The target is the hydrogenase maturation factor HypA from unclassified Bacteroidota, or possibly one domain of it.

Target sequence: MHELSIVTNILDTIEENAISHNATIVHEIELEVGELAGVEFDALEFAMEHAPKSELLKNVKFNILKVKPIAKCQICQFEFETSEYASDCPKCKSFKTEIIKGNELKIKSFKMD

Starting minibinder: GPYIAEEVDDFEELLEETEVIGERYDEENDLYEIELIDKNGEPFYAYTFDPDDPNSWWLLRPQ

A model of the two together, with the target as the first chain:
Amino acid sequence: MHELSIVTNILDTIEENAISHNATIVHEIELEVGELAGVEFDALEFAMEHAPKSELLKNVKFNILKVKPIAKCQICQFEFETSEYASDCPKCKSFKTEIIKGNELKIKSFKMD
Amino acid sequence: GPYIAEEVDDFEELLEETEVIGERYDEENDLYEIELIDKNGEPFYAYTFDPDDPNSWWLLRPQ
Repeated sequence: MHELSIVTNILDTIEENAISHNATIVHEIELEVGELAGVEFDALEFAMEHAPKSELLKNVKFNILKVKPIAKCQICQFEFETSEYASDCPKCKSFKTEIIKGNELKIKSFKMD
Repeated sequence: GPYIAEEVDDFEELLEETEVIGERYDEENDLYEIELIDKNGEPFYAYTFDPDDPNSWWLLRPQ
């Protein structure tokens, strides 16, 4: 499952970081997940619950910060909310726009002891 | 005590807003660590596994 592989990679990253600081437990993981990141949020939450976890991560809690898509016009620099990967600038009508937020899937922070 | 590790969004800005007071390399973990002082004089740490990538840095703070 796509979302299970994503969660497994996140947990591996967190574990490597935590071990390098001699942590014995990770309490919380905060993720930033864009609405255009190509993941199903319900499937992601299911994967977070059921992914295999080491002793370090046994009782970890996930917090997902959903990020709304924002595009920026490359001609007039106008920033606007969008629901699509490609959309014309509402101000100048240029098709030269670029997504600047809302396509990320990353670890924002985690808490450990 | 408890710690928070937090991704650094803009490492150049971090360096402009703080003072680096120490650096070390953890050979066992291949980890590069710097000690920083914020505007209030409070120490905290940043670390990376790849010091040549400015997007790879993390902050480490006590909670």

All structures and binding changes described here are computed predictions, not experimental observations.

## Mutant 1: E7F/N29Y

With E7F/N29Y, predicted binding is stronger than for the starting design, and this mutant becomes the reference. On the binder's first strand, position 7 keeps its backbone hydrogen bond to target K108, while its side chain moves from K106 to the hydrophobic I107 and F110. In a binder loop, Y29 trades a hydrogen bond to the target's S20 backbone for one to N22, and rests against I19 as well as S20.

Binder W58 also shifts from target I107 toward N17 and H21, and binder Y47 lets go of N17. Added nonpolar contact may help, but neither change can be credited alone.

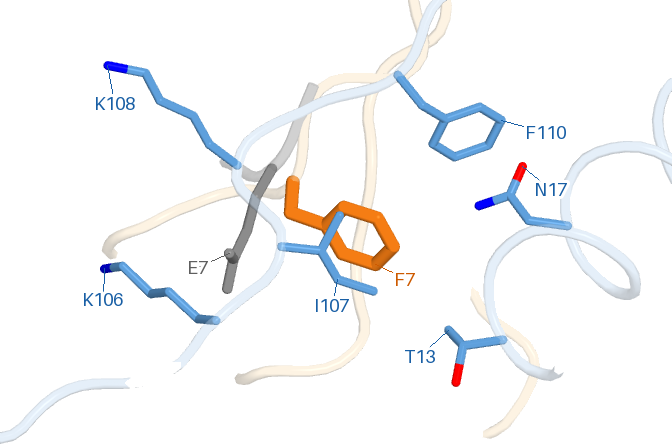
E7F near target K106, I107, K108 and F110, with the old side chain in gray, the new one in orange and target residues in blue. Here and below, any dashes link polar atoms that lie close in one sampled model; a bond that most other predictions lack is treated as absent in the text.

## Mutant 2: Y47K

Y47K ranks worse than the reference. On the binder's fourth strand, tyrosine lies against H21 of the target helix. Lysine keeps that contact and adds a hydrogen bond, while binder L31 loses touch with target S20. A flexible chain may be a poor substitute for the ring, even with the extra bond.

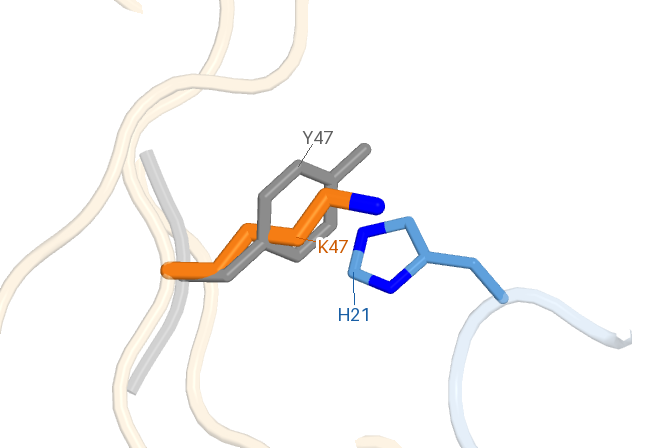
Y47K beside target H21.

## Mutant 3: E6D/Q63M

E6D/Q63M is predicted to impair binding. On the first strand, binder position 6 only grazes target K108 and S109 with either acid. At the binder's C-terminus, methionine lies against target K111 as glutamine does. These contacts do not explain the loss.

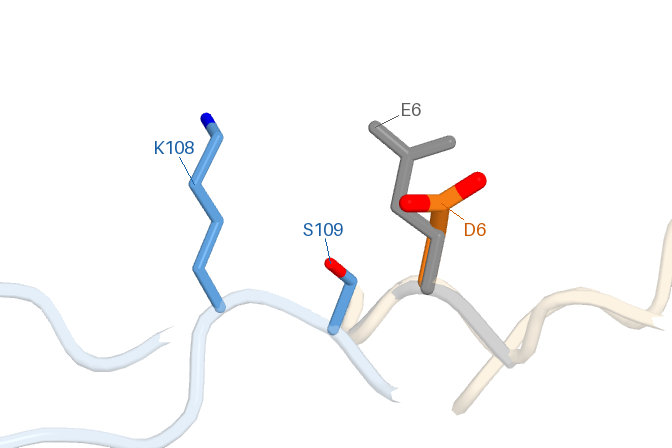
E6D beside target K108 and S109.

## Mutant 4: Y45V/L59I

Y45V/L59I ranks better and becomes the reference. Neither position, on the binder's fourth and fifth strands, makes steady contact with the target before or after. Valine and isoleucine are β-branched and suit strands, so an effect on the binder's own sheet is plausible, though unproven.

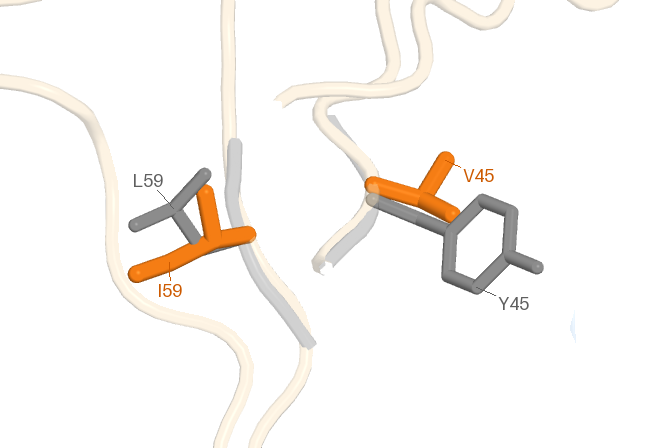
Y45V and L59I, with no target residue close enough to be drawn.

## Mutant 5: E6V/F49L

By the model, E6V/F49L is less likely to bind. Binder V6 stays as peripheral as the glutamate. In a binder loop, F49 covers target E16, N17 and S20, whereas leucine reaches only E16. Reduced coverage of the helix is a possible cause, although the two changes are not separated.

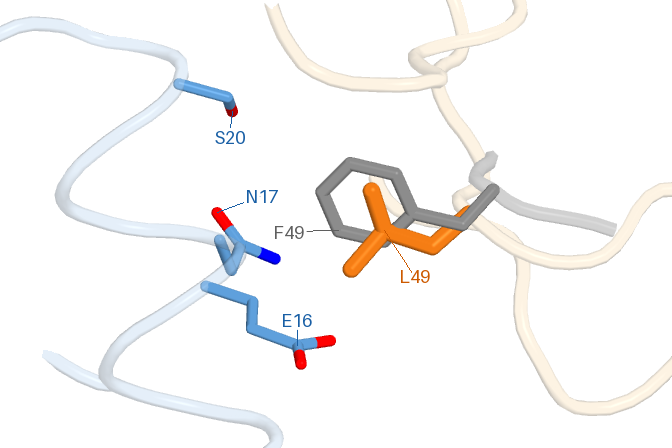
F49L beside target E16, N17 and S20.

## Mutant 6: F7H

F7H is predicted to improve binding and is carried into the reference. Histidine keeps the backbone hydrogen bond to target K108 but gives up phenylalanine's packing against I107, K108 and F110. Binder W58 returns from target N17 to I107, and binder Y47 regains its packing and hydrogen bond with N17. The smaller, more polar ring may leave these neighbors room to settle, so hydrophobic contact from position 7 appears dispensable.

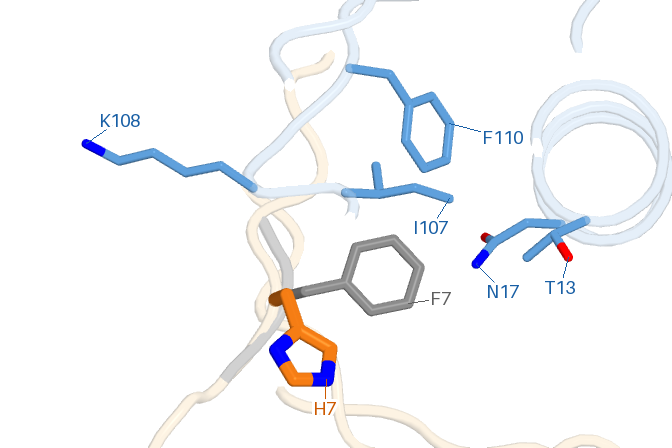
F7H among target N17, I107, K108 and F110.

## Mutant 7: E6Q/W58F

Predicted binding is far weaker for E6Q/W58F. Binder E6 rests on target S109, which glutamine only brushes. On the fifth strand, F58 meets target I107 and F110 as tryptophan does, but with a smaller ring. The contacts change too little to explain so large a drop or assign it to either change.

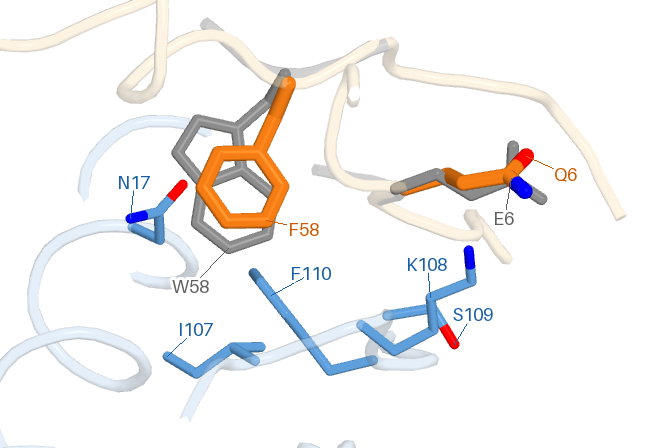
W58F and E6Q with target N17, I107, K108, S109 and F110.

## Mutant 8: I4Y/Y47T

I4Y/Y47T ranks below the reference. On the first strand, Y4 retains isoleucine's contacts with target S109 and K111 and adds a hydrogen bond to S109. The short T47 still touches target H21 but loses both packing and hydrogen bonding with N17. That loss may outweigh the new bond and the contacts that binder Y29, L31 and F49 gain, though neither change is isolated.

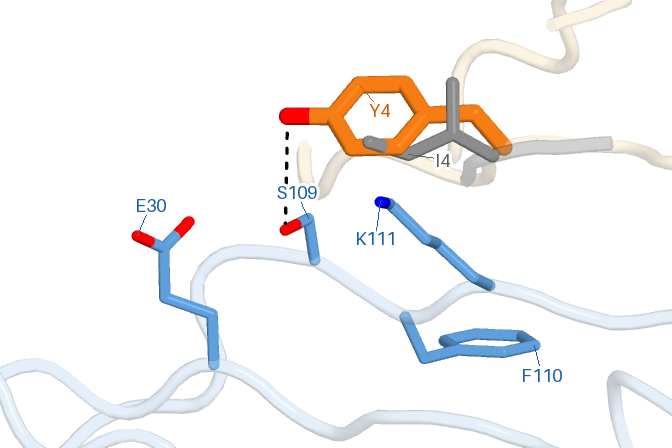
I4Y near target S109, F110 and K111.

## Mutant 9: F49Y/W58R

F49Y/W58R is far less likely to bind, according to the model. In the reference, binder F49 lies against target N17 and S20, and W58 against I107 and F110. The mutant cannot be placed reliably on the target, so its contacts are unknown. An added hydroxyl at 49 or a charge facing the hydrophobic pair could each be disruptive.

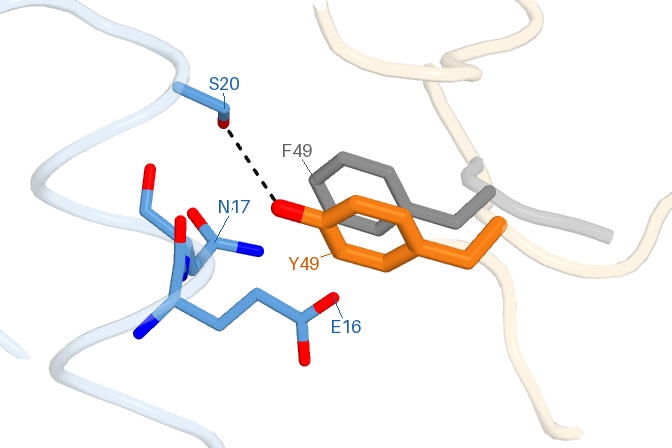
F49Y with target E16, N17 and S20.

## Mutant 10: I4V/Y47W

I4V/Y47W ranks far worse. Valine only skims the target strand where binder I4 packs against S109 and K111. W47 keeps the hydrogen bond to target N17 and the contact with H21, but no longer packs against N17. A poorer fit at either site could contribute.

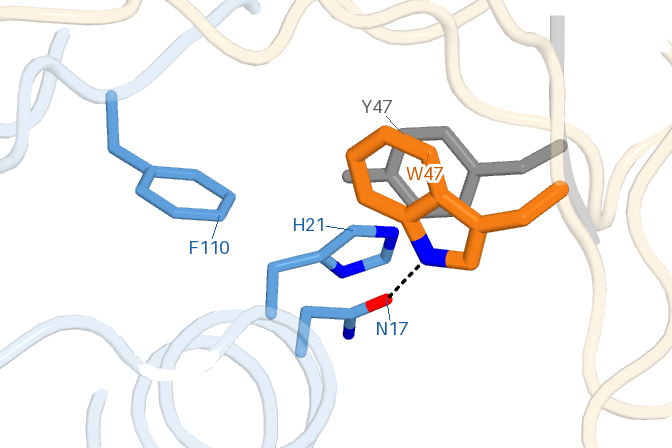
Y47W near target N17, H21 and F110.

## Mutant 11: W58Q

W58Q alone makes predicted binding far weaker, and the model finds no dependable arrangement for the complex. Glutamine is smaller and more polar than tryptophan, which suggests that target I107 and F110 need a broad nonpolar partner at this binder position.

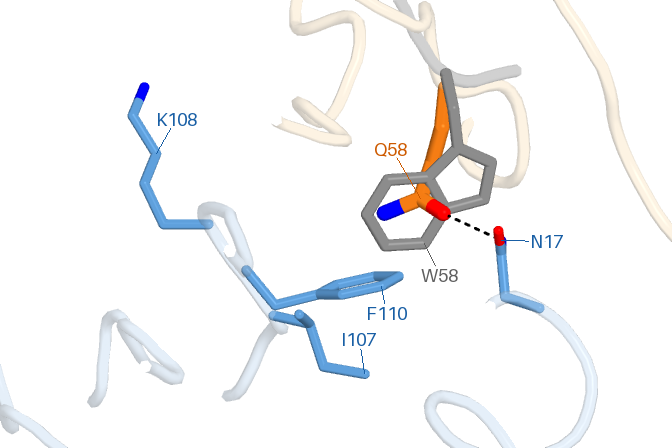
W58Q with target N17, I107, K108 and F110.

## Mutant 12: Y47H

Y47H is predicted to weaken binding. Histidine preserves tyrosine's packing on target N17 and H21 and its hydrogen bond to N17, and adds one to H21. Elsewhere, binder E6 loses target S109 and binder F49 gains E16. These contacts offer no clear cause, but every replacement so far is consistent with tyrosine's size and shape suiting this site.

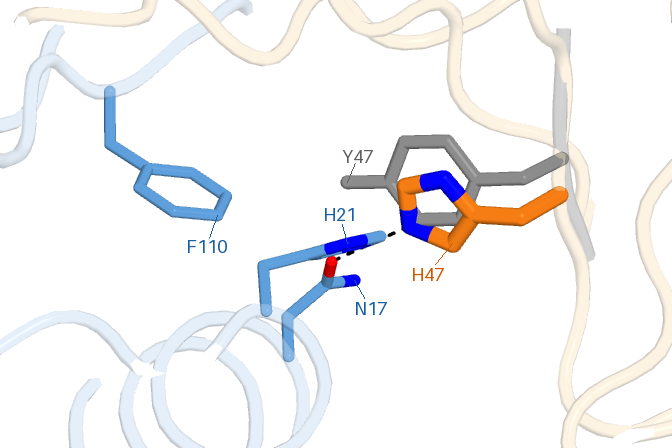
Y47H near target N17, H21 and F110.

## Mutant 13: Y3E/D9G

The model ranks Y3E/D9G worse. On the first strand, E3 keeps tyrosine's backbone hydrogen bond and packing with target M112, but puts a charge beside that nonpolar residue. In the loop after this strand, G9 loses the salt bridge to target K106, along with an unfavorable approach to target E32. Either the new charge or the missing salt bridge could be responsible.

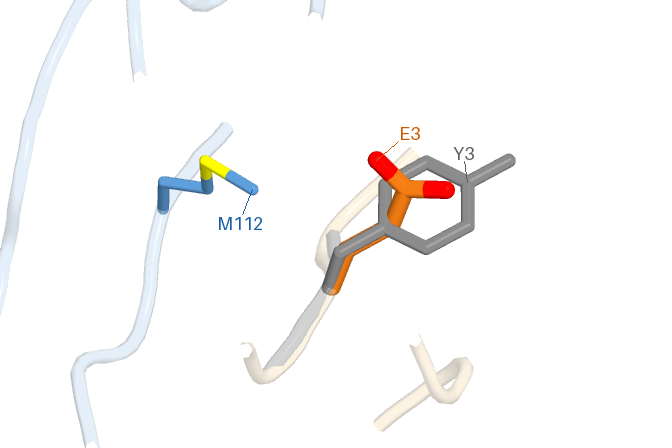
Y3E beside target M112.

## Mutant 14: G1N/L31K

Predicted binding is stronger with G1N/L31K, which becomes the reference. The binder's N-terminal residue remains only loosely near target M112 and D113. On the third strand, L31 hardly reaches target S20 and H21, whereas K31 packs against both and hydrogen-bonds to both, including the S20 backbone. Binder Y47 also gains a hydrogen bond to H21.

A long hydrogen-bond donor suits this polar end of the helix and is the likelier explanation, although L31K is not tested alone.

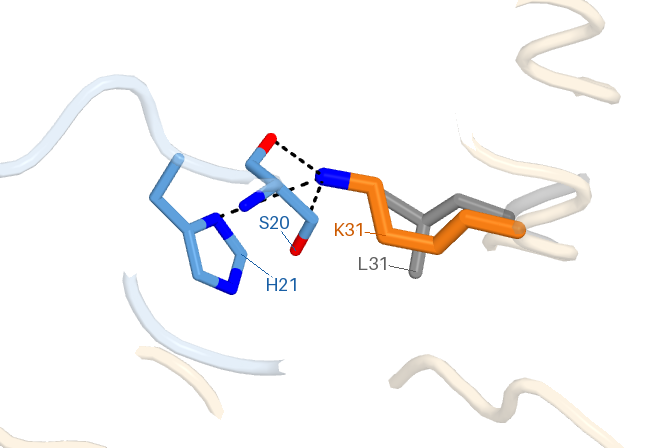
L31K beside target S20 and H21.

## Mutant 15: E6M/Q63N

E6M/Q63N leaves predicted binding about the same, and the reference stays. Binder M6 rests on target S109 and N63 on K111, like the residues they replace, while binder I4 picks up contact with S109. The acid at position 6 does not appear essential.

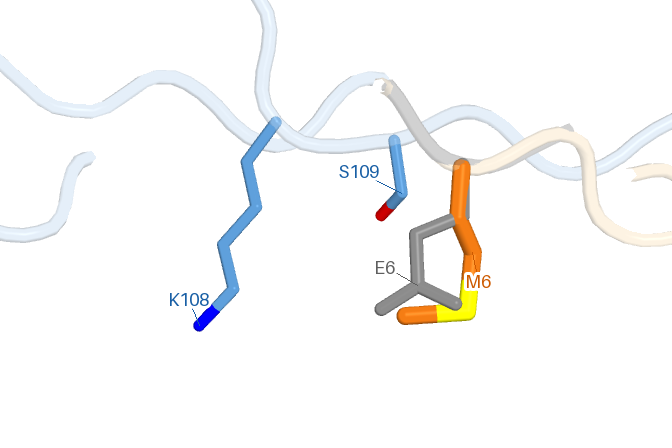
E6M beside target K108 and S109.

## Mutant 16: W58F

On its own, W58F ranks worse. Phenylalanine still touches target I107 and F110, while binder H7 gains contact with K108 and binder Y47 loses its hydrogen bond to H21. Taken with W58Q, this suggests that a smaller aromatic ring only partly replaces tryptophan's broad surface.

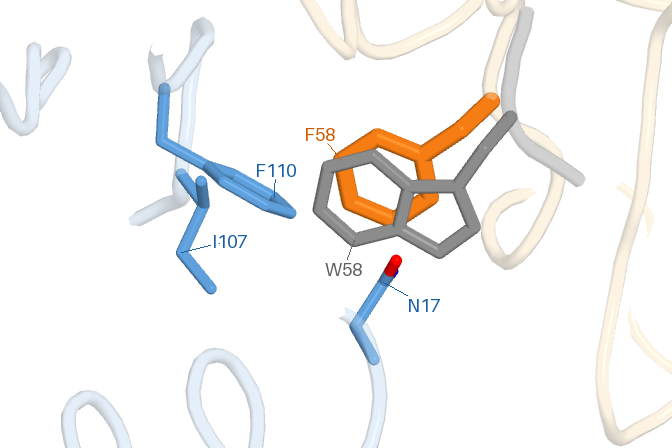
W58F near target N17, I107 and F110.

## Mutant 17: F49H

F49H is predicted to impair binding greatly. Histidine exchanges phenylalanine's packing on target N17 and S20 for a hydrogen bond to S20. Binder K31 loses its packing and a hydrogen bond with S20, and binder Y47 loses its bond to H21. Phenylalanine's fit against the helix may support these neighboring interactions.

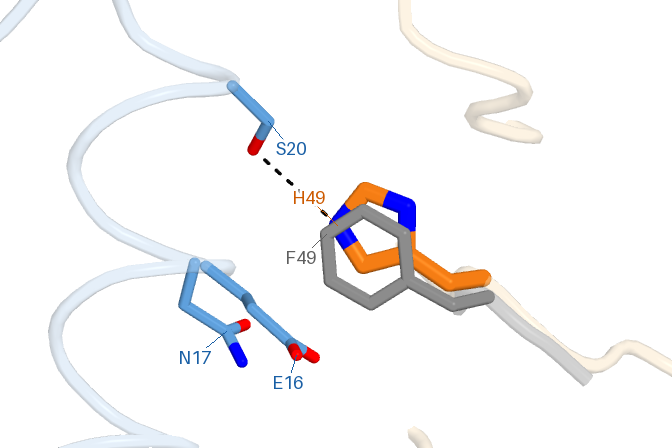
F49H beside target E16, N17 and S20.

## What the predictions favor

The best design is mutant 14, which carries G1N/E7H/N29Y/L31K/Y45V/L59I relative to the start. It ranks far better than the starting design, and its interface is predicted with confidence.

Final sequence: NPYIAEHVDDFEELLEETEVIGERYDEEYDKYEIELIDKNGEPFVAYTFDPDDPNSWWILRPQ

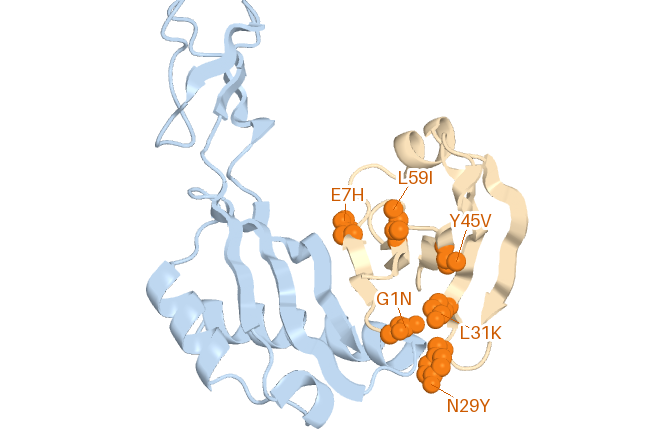
The final complex, with the target in pale blue, the binder in pale orange and side chains that differ from the start as orange spheres.

Along the target's strand, the predictions favor backbone pairing of binder positions 3, 5 and 7 with M112, F110 and K108. Histidine is preferred to phenylalanine at 7, and tryptophan at 58 covers the hydrophobic I107 and F110. Binder Y3, I4 and D9, the last paired with target K106, are worth keeping, although each is replaced only in double mutants.

At the target's helix, they favor binder Y47 against N17 and H21, and F49 against N17 and S20, with L60 also resting on H21. Evidence from paired changes supports Y29 against target I19 and S20, a long donor such as K31 at S20 and H21, and V45 and I59 away from the interface.

The predictions argue against smaller or polar replacements for binder W58, and against trading the fit of Y47 or F49 for an extra hydrogen bond. Even where the target surface is polar, every mutant that replaces one of these aromatic residues ranks worse.